Client: Which surface of the target does this minibinder cover?

Consultant: It covers a stretch of strands and loops, plus a neighbouring helix, on the coenzyme Q-binding protein COQ10 START domain-containing protein from Mycobacteriales. The surface mixes hydrophobic and charged side chains. All structures and outcomes here are computed predictions, with no measured affinities behind them.

Client: The target sequence is: MSTITESVDVAVPVSVAYNQWTQFESFPEFMEGVESVQQLDDTHLLWIITIGLTARNFHATITEQHPDQRIAWKSDGLVRHAGVVTFHRIDDTHCRVTAQMDIDPGTVTETVADKTGIIRRRVAGDMQRFKDLVETRGSATGAWRGNIDPPDRLSASPPNS

The starting binder, 63 residues long, is: MSDEEYAEMRRMYLRDPPESFDIMFRWLRSGKLTKAELREFVDRYAAEISDEDFLMLIMLAGQ

Predicted structure:
């Protein structure tokens, strides 16, 4: 299993960074190659990604969401992966945003290090662009402050199985 | 890039996709490959590019 961890310090209150991160449909503003993110409901996102005239899509599911603390997700589409963004108050006007992604060993080959490096650099770049966006604006464009806990209704097995 | 150069990129990709991504990344940084040329490569060979590799190419294009 490969774990990618990237952090940025952002000169905005933690609530501003968190609130802006909940605006998933605005992600194309700082993520190149993302044509749209459609929020289908509280936990389901449809991502459309493009290069040139070619588009592919994948679904992501929000598995945890706690105001000013964390947003966790998984994807079953193009590449199976899971990740979390955590938010840490530094002071009243500064926070740290940390992205961690686990790449499932079942979806990677011997060249995991090469793929990990490319993904890490991309995540770092996107986080820097997010930092630049929110620091320039000084406020979020919206907020979703509800809590999301993992669904449990139709699970075939316990979470720790 | 010429038609033959695109065909060589295709052969490189099919032979070893992870290695090809590392090479394309170096080419993008050096200017030997432009983002427009990467888009053209994908447009030419989309049917042969797996969904996983398409995602990797998106990540390369966003460098």
């Amino acid at each position: 299993m490969s774990t990618i961890t990237e952090s940025v310090d952002v000169a905005v209150p933690v609530s501003v960074a968190y609130n802006q991160w909940t605006q998933f449909e605005s992600f194309p503003e700082f993520m190149e190659g993302v044509e749209s993110v459609q929020q289908l409901d509280d936990t389901h996102l449809l991502w459309i990604i493009t290069i040139g005239l070619t588009a592919r899509n994948f679904h992501a599911t929000i598995t945890e969401q706690h105001p000013d603390q964390r947003i966790a997700w998984k994807s079953d589409g193009l590449v199976r992966h899971a990740g979390v963004v955590t938010f840490h108050r530094i002071d009243d006007t500064h926070c740290r945003v940390t992205a961690q992604m686990d790449i499932d060993p079942g979806t990677v080959t011997e060249t995991v290090a090469d793929k990990t490096g490319i993904i890490r650099r991309r995540v770092a770049g996107d986080m820097q662009r997010f930092k630049d966006l929110v620091e320039t604006r000084g406020s979020a464009t919206g907020a979703w402050r509800g809590n999301i806990d993992p669904p449990d209704r139709l699970s075939a097995s316990p979470p720790n199985s | 890039m010429s038609d033959e150069e695109y065909a060589e990129m295709r052969r490189m990709y099919l032979r070893d996709p992870p290695e090809s991504f590392d090479i394309m990344f170096r080419w993008l940084r050096s200017g030997k490959l432009t983002k427009a040329e990467l888009r053209e490569f994908v447009d030419r060979y989309a049917a042969e590019i797996s969904d996983e590799d398409f995602l990797m190419l998106i990540m390369l294009a966003g460098q």

What happens with L57W, in the binder's fourth helix?

Consultant: It ranks lower than the start. L57 only grazes the target's I51, and with tryptophan there the binder cannot be placed reliably. The large ring may be hard to accommodate, but there are no trustworthy contacts to confirm that. The start remains the current lead.

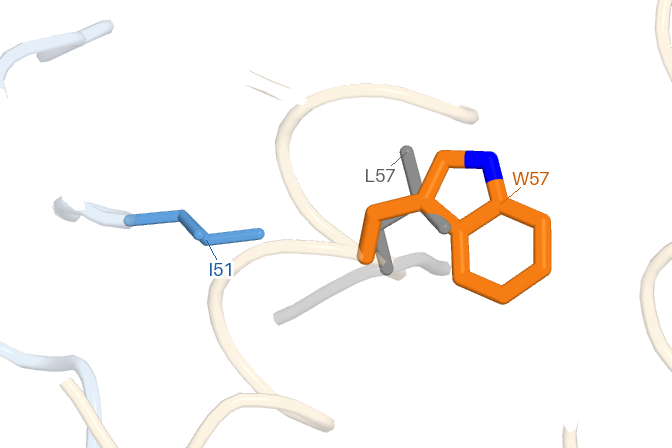
L57W is laid onto the earlier design's pose near target I51, with the old side chain gray, the new one orange and target residues blue. Dashes in these pictures mark polar contacts in a single prediction; the text goes by what most predictions agree on, which may be fewer bonds.

Client: And L55F, in the same helix?

Consultant: Predicted binding is improved, and this candidate becomes the current lead. Both side chains rest against V79 in a target loop, so the broader ring may cover that hydrophobic spot better. Elsewhere, binder S50 gains a backbone hydrogen bond to target R56, while binder F54 loses contact with target A55.

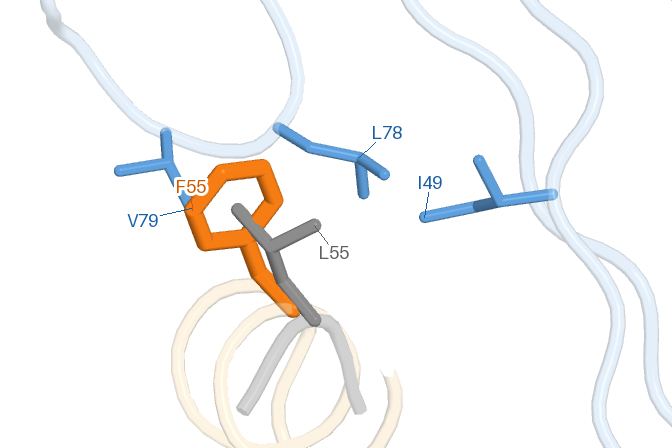
L55F is shown with target I49, L78 and V79.

Client: What about I49M, in the binder loop before that helix?

Consultant: That candidate ranks lower. Either residue makes a backbone hydrogen bond to target R56. Binder I58 loses contact with target G33, while binder R39 gains a salt bridge to target E32. These mixed changes do not clearly explain the drop.

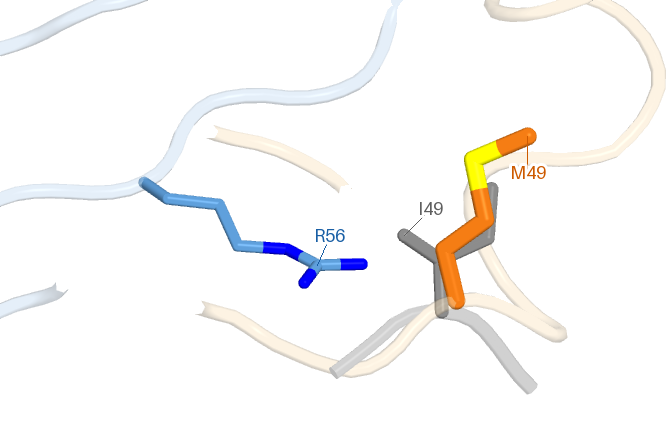
I49M is shown beside target R56.

Client: How does F25D, in the second helix, fare?

Consultant: It ranks higher and joins L55F in the current lead. Phenylalanine lies against target R121, whereas aspartate forms a salt bridge with it and touches target I118. Binder D22 also trades an unfavourable neighbour, target D114, for a salt bridge with target K115, which binder E52 gives up. Better charge pairing along the target helix is a plausible reason for the gain.

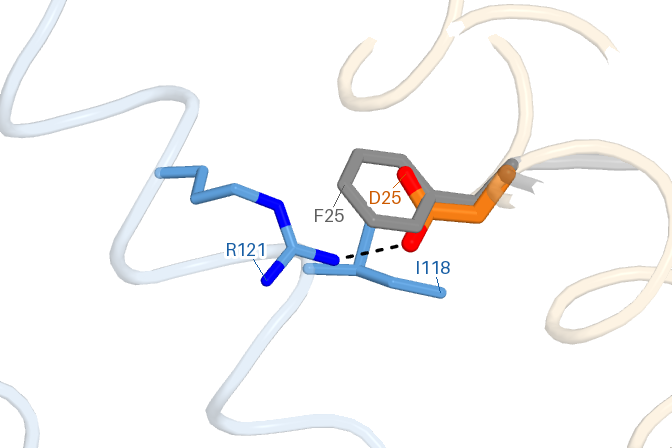
F25D is shown with target I118 and R121.

Client: What does D22E do in that binder helix?

Consultant: It leaves predicted binding about unchanged. The longer glutamate lies against target D114 and loses the salt bridge to target K115, suggesting that this bridge is dispensable or offset by other small shifts. The current lead keeps D22.

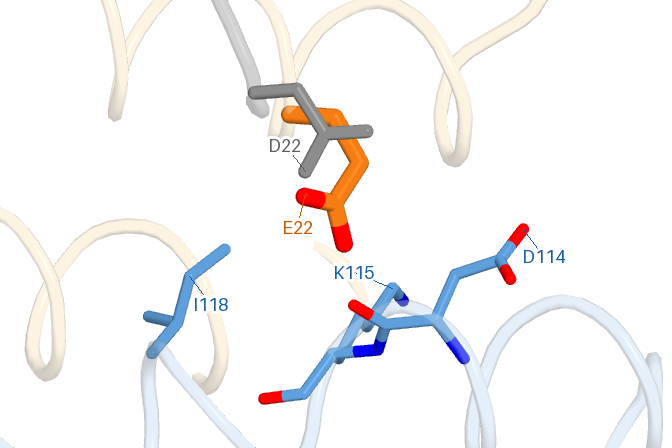
D22E is shown with target D114, K115 and I118.

Client: And D43N, in the third helix?

Consultant: The ranking holds about level. Asparagine keeps aspartate's contacts with target G52 and L53, including the hydrogen bond to the L53 backbone, but loses the hydrogen bonds to target T54. A neutral polar group of similar size appears sufficient.

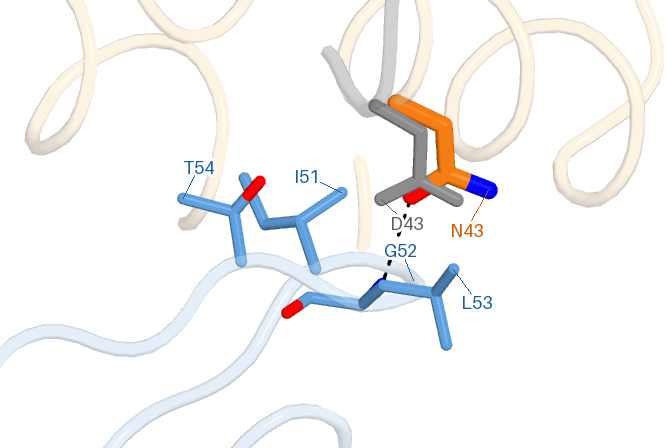
D43N is shown with target I51, G52, L53 and T54.

Client: What about D43Y?

Consultant: Predicted binding is reduced, so D43 stays. Tyrosine touches only target L53 and makes none of aspartate's hydrogen bonds, and binder A46 loses contact with target T54. Taken with the asparagine result, this suggests that the target loop prefers a compact partner able to bond to its backbone.

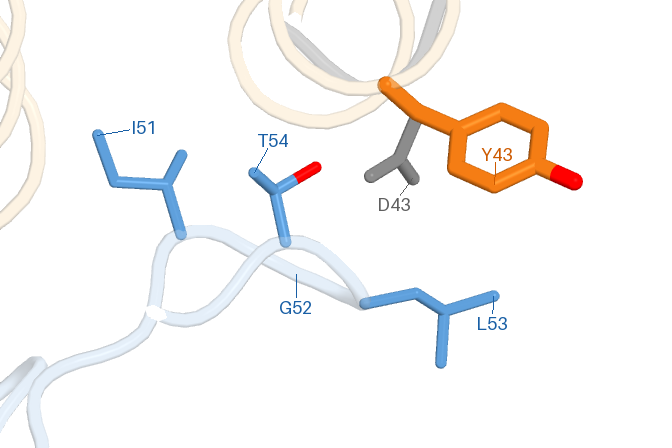
D43Y is shown against target I51 through T54.

Client: How does R29V, in the second helix, compare?

Consultant: It ranks about the same and is not kept. Arginine sits near the like charge of target R121, while valine makes no lasting contact with the target. Removing that possible repulsion brings no evident benefit.

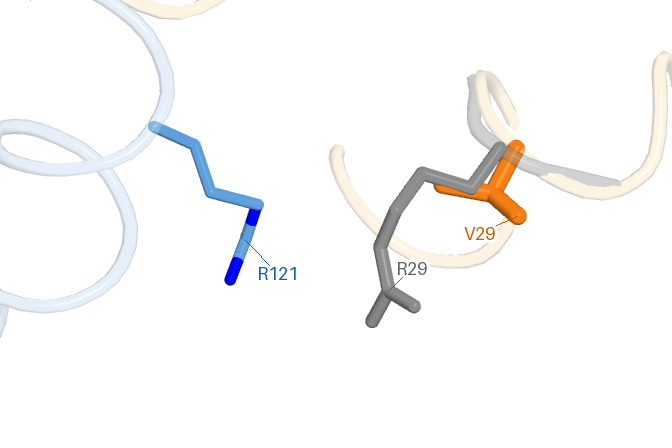
R29V is shown near target R121.

Client: And A46H, in the third helix?

Consultant: Predicted binding is essentially unchanged. Histidine rests on target T54 as alanine does. It also shows a backbone hydrogen bond to target R56, but alanine makes that bond in the starting design, so the larger side chain seems to add little.

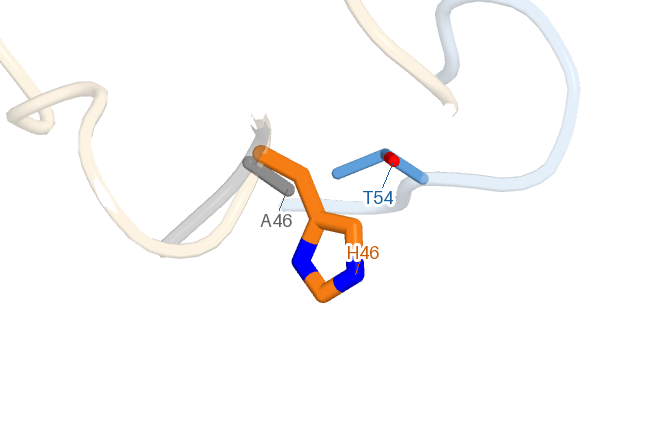
A46H is shown beside target T54.

Client: What comes of I58W, in the fourth helix?

Consultant: This candidate ranks far higher. Isoleucine contacts target G33, I49 and I51 and makes a backbone hydrogen bond to target R122. Tryptophan keeps all of that, adds packing against the target's M31, V34 and R122, and hydrogen bonds to the G33 backbone. Its indole offers both a broad nonpolar face and an NH donor, which probably suits a site lined by hydrophobic side chains and exposed backbone. The current lead now carries F25D/L55F/I58W.

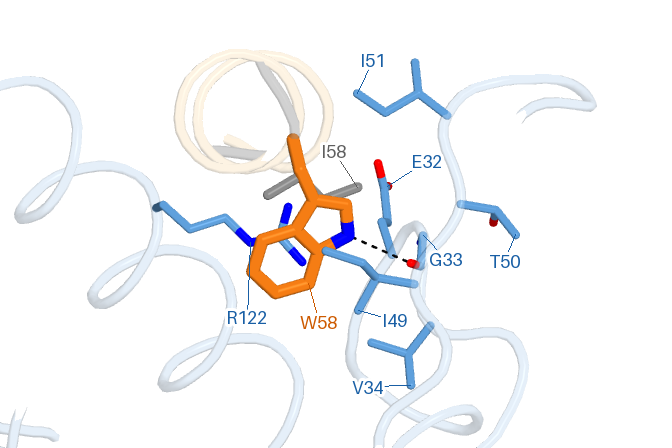
I58W is shown with target residues including G33, V34, I49, I51 and R122.

Client: What about F54L, one helical turn away?

Consultant: It ranks lower. Phenylalanine spreads across target I49, T50, I51, T54, A55 and R56, while leucine reaches only R56. Binder D43 and A46 also lose interactions with target T54. Leucine is hydrophobic too, but apparently lacks the breadth to cover these strands.

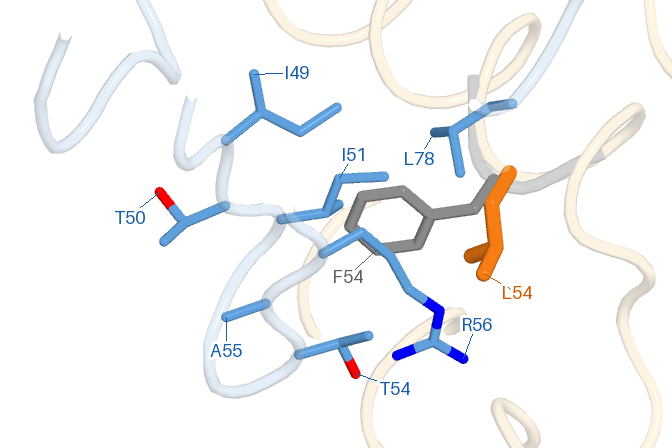
F54L is shown with target I49 to I51, T54 to R56, and L78.

Client: And E52M, near the start of that helix?

Consultant: There is no real change in rank. Methionine keeps the contact with target V79 and exchanges glutamate's hydrogen bond to target T109 for contact with target V108. The polar loss and nonpolar gain may cancel.

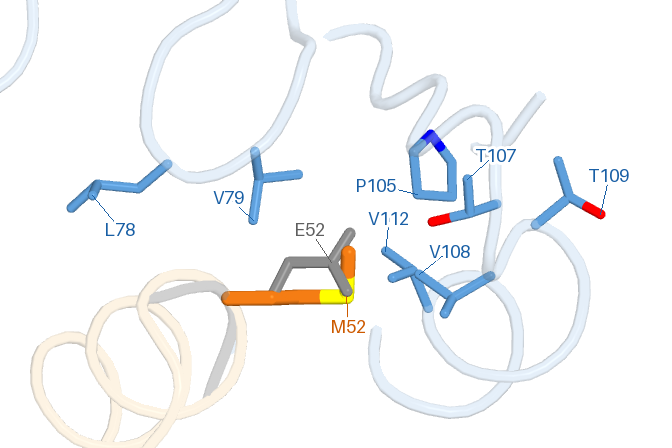
E52M is shown with target residues including V79, V108 and T109.

Client: What does R29V do now that the current lead contains W58?

Consultant: Predicted binding is again unchanged. Here arginine touches target R121 as well as sitting near its charge, and valine gives up both the contact and the possible repulsion. The substitution is neutral in both backgrounds, and R29 stays.

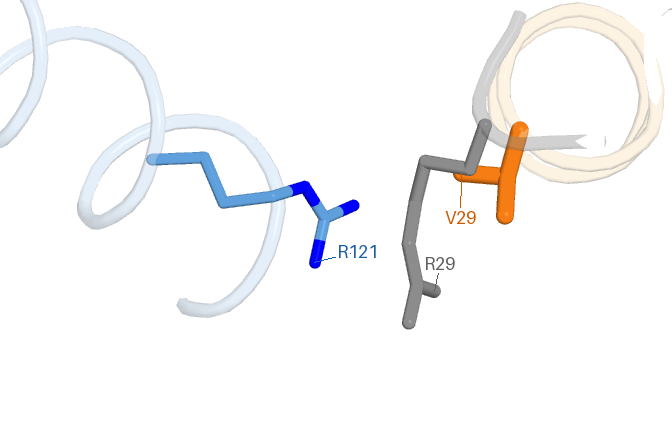
R29V is shown with target R121.

Client: How about R39A, in the third helix?

Consultant: It ranks level with the current lead. Arginine lies against target I51 and G52, and alanine still reaches I51. The long, charged side chain therefore seems to contribute little here.

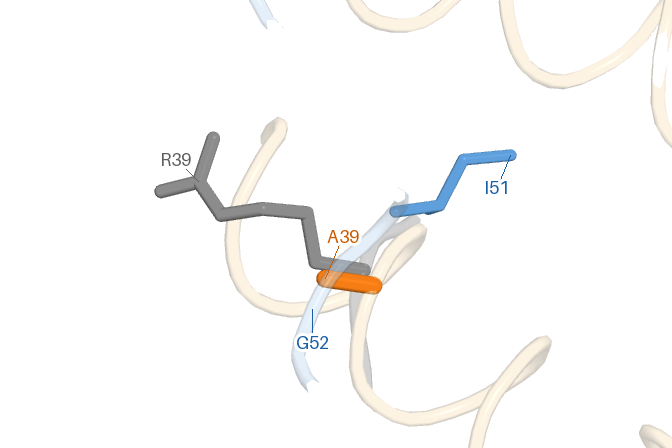
R39A is shown beside target I51 and G52.

Client: And F21L, in the second helix?

Consultant: Predicted binding stays about the same. Phenylalanine touches target T111, whereas leucine touches K115, a turn along the same target helix. One modest contact appears to stand in for another.

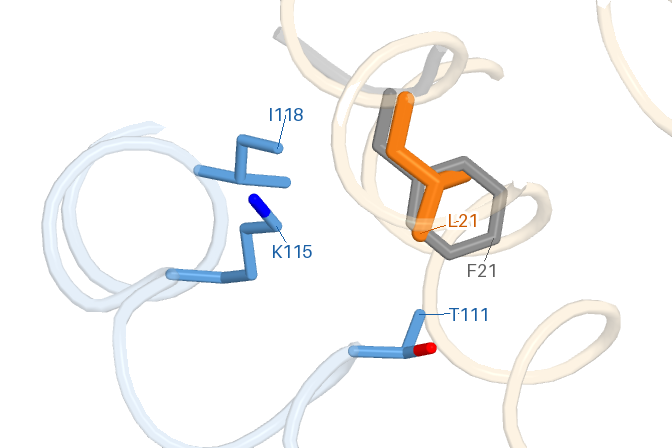
F21L is shown with target T111, K115 and I118.

Client: What happens with F54V, in the fourth helix?

Consultant: Predicted binding is greatly reduced. Of phenylalanine's strand contacts, valine retains only target R56. Binder A46 also loses target T54, and the binder's I49 loses its backbone hydrogen bond to R56. Valine is shorter than leucine and less favourable in a helix, and either property could explain the steeper fall.

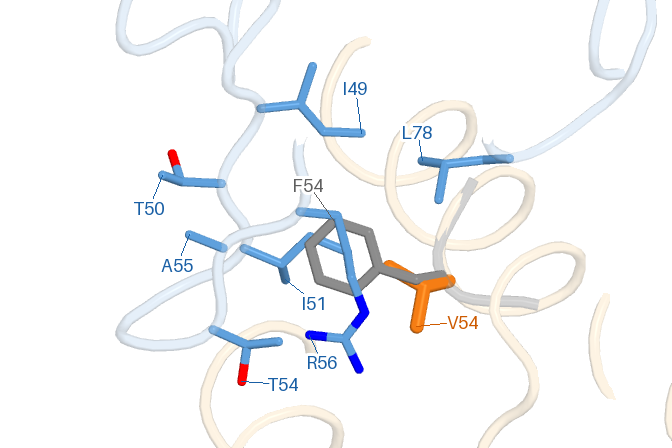
F54V is shown with target I49 to I51, T54 to R56, and L78.

Client: And F54W?

Consultant: That candidate ranks about the same, so F54 stays. Tryptophan preserves the strand contacts, reaches target L78 and hydrogen bonds to target T54, while binder V42 and D43 lose interactions with T54. Together, the substitutions here suggest that a broad aromatic face matters, with no net reward for the larger ring.

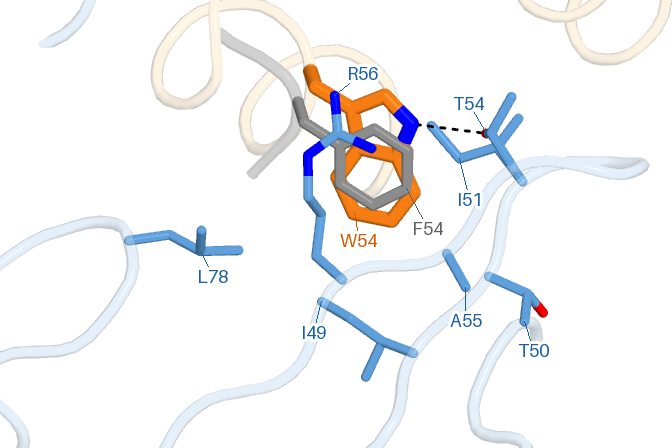
F54W is shown with target residues including I51, T54, R56 and L78.

Client: How does F55M, next door, compare?

Consultant: Predicted binding is effectively unchanged. Methionine keeps the contacts with target L78 and V79 and also reaches the target's own I49 and F58, while binder F54 loses target A55. A ring seems unnecessary at this position, where methionine's reach may do what the shorter leucine cannot. The current lead keeps F55.

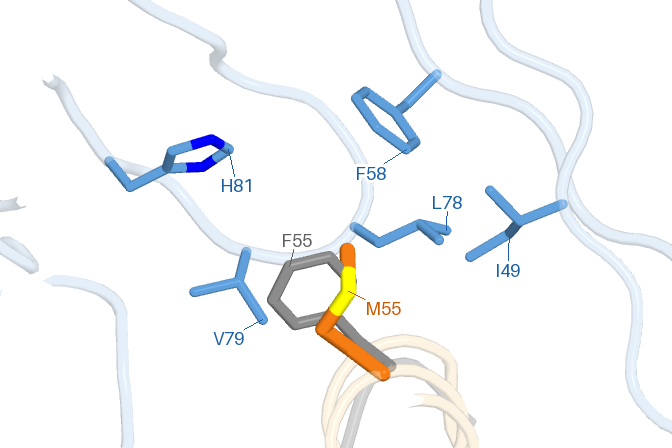
F55M is shown with target I49, F58, L78, V79 and H81.

Client: What about E52V, in the same helix?

Consultant: Its rank is much the same. Valine still touches target V79 but cannot make glutamate's hydrogen bond to target T109. As with methionine, losing that bond carries no evident cost.

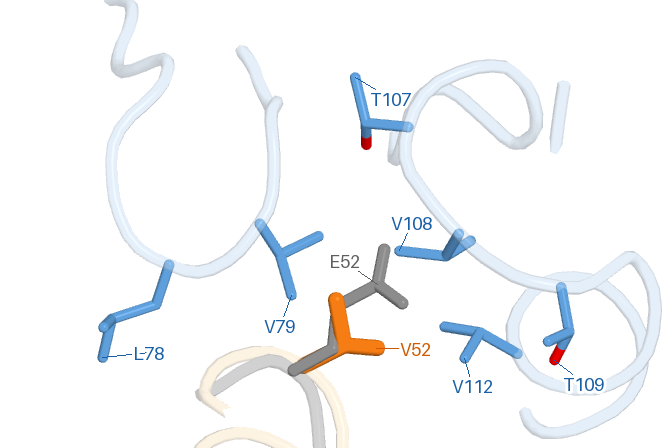
E52V is shown with target residues including L78, V79 and T109.

Client: Which design ranks highest overall?

Consultant: F25D/L55F/I58W, which ranks far higher than the start and has a confidently predicted interface. Its sequence is: MSDEEYAEMRRMYLRDPPESFDIMDRWLRSGKLTKAELREFVDRYAAEISDEDFFMLWMLAGQ

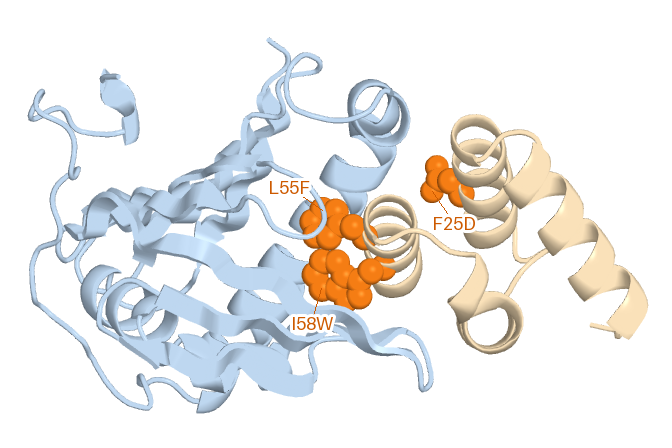
The whole complex is shown with the target pale blue, the binder pale orange and the F25D/L55F/I58W side chains as orange spheres.

Client: So what does this target want from a binder?

Consultant: The predictions favor large hydrophobic side chains on the binder's fourth helix. Tryptophan at 58 gives the largest gain, reaching from the target's G33 loop to its I49, I51 and R122. Position 54 does best with an aromatic ring, phenylalanine or tryptophan, across the target strands. Position 55 suits phenylalanine or methionine against target L78 and V79.

Around that core, they favor aspartate at binder position 25, facing target R121, and aspartate or asparagine at 43, bonding to the backbone of target L53. Binder positions 21, 22, 29, 39, 46 and 52 tolerate the substitutions tried. Binder D51 pairs with target R56, and binder M56, M59 and L60 cover the target helix around I118 and I119, though no candidate tests their importance.

The predictions argue against leucine and especially valine at binder position 54, tyrosine at 43, tryptophan at 57 and methionine at 49. They appear to favor added bulk only where the target has a matching surface to receive it.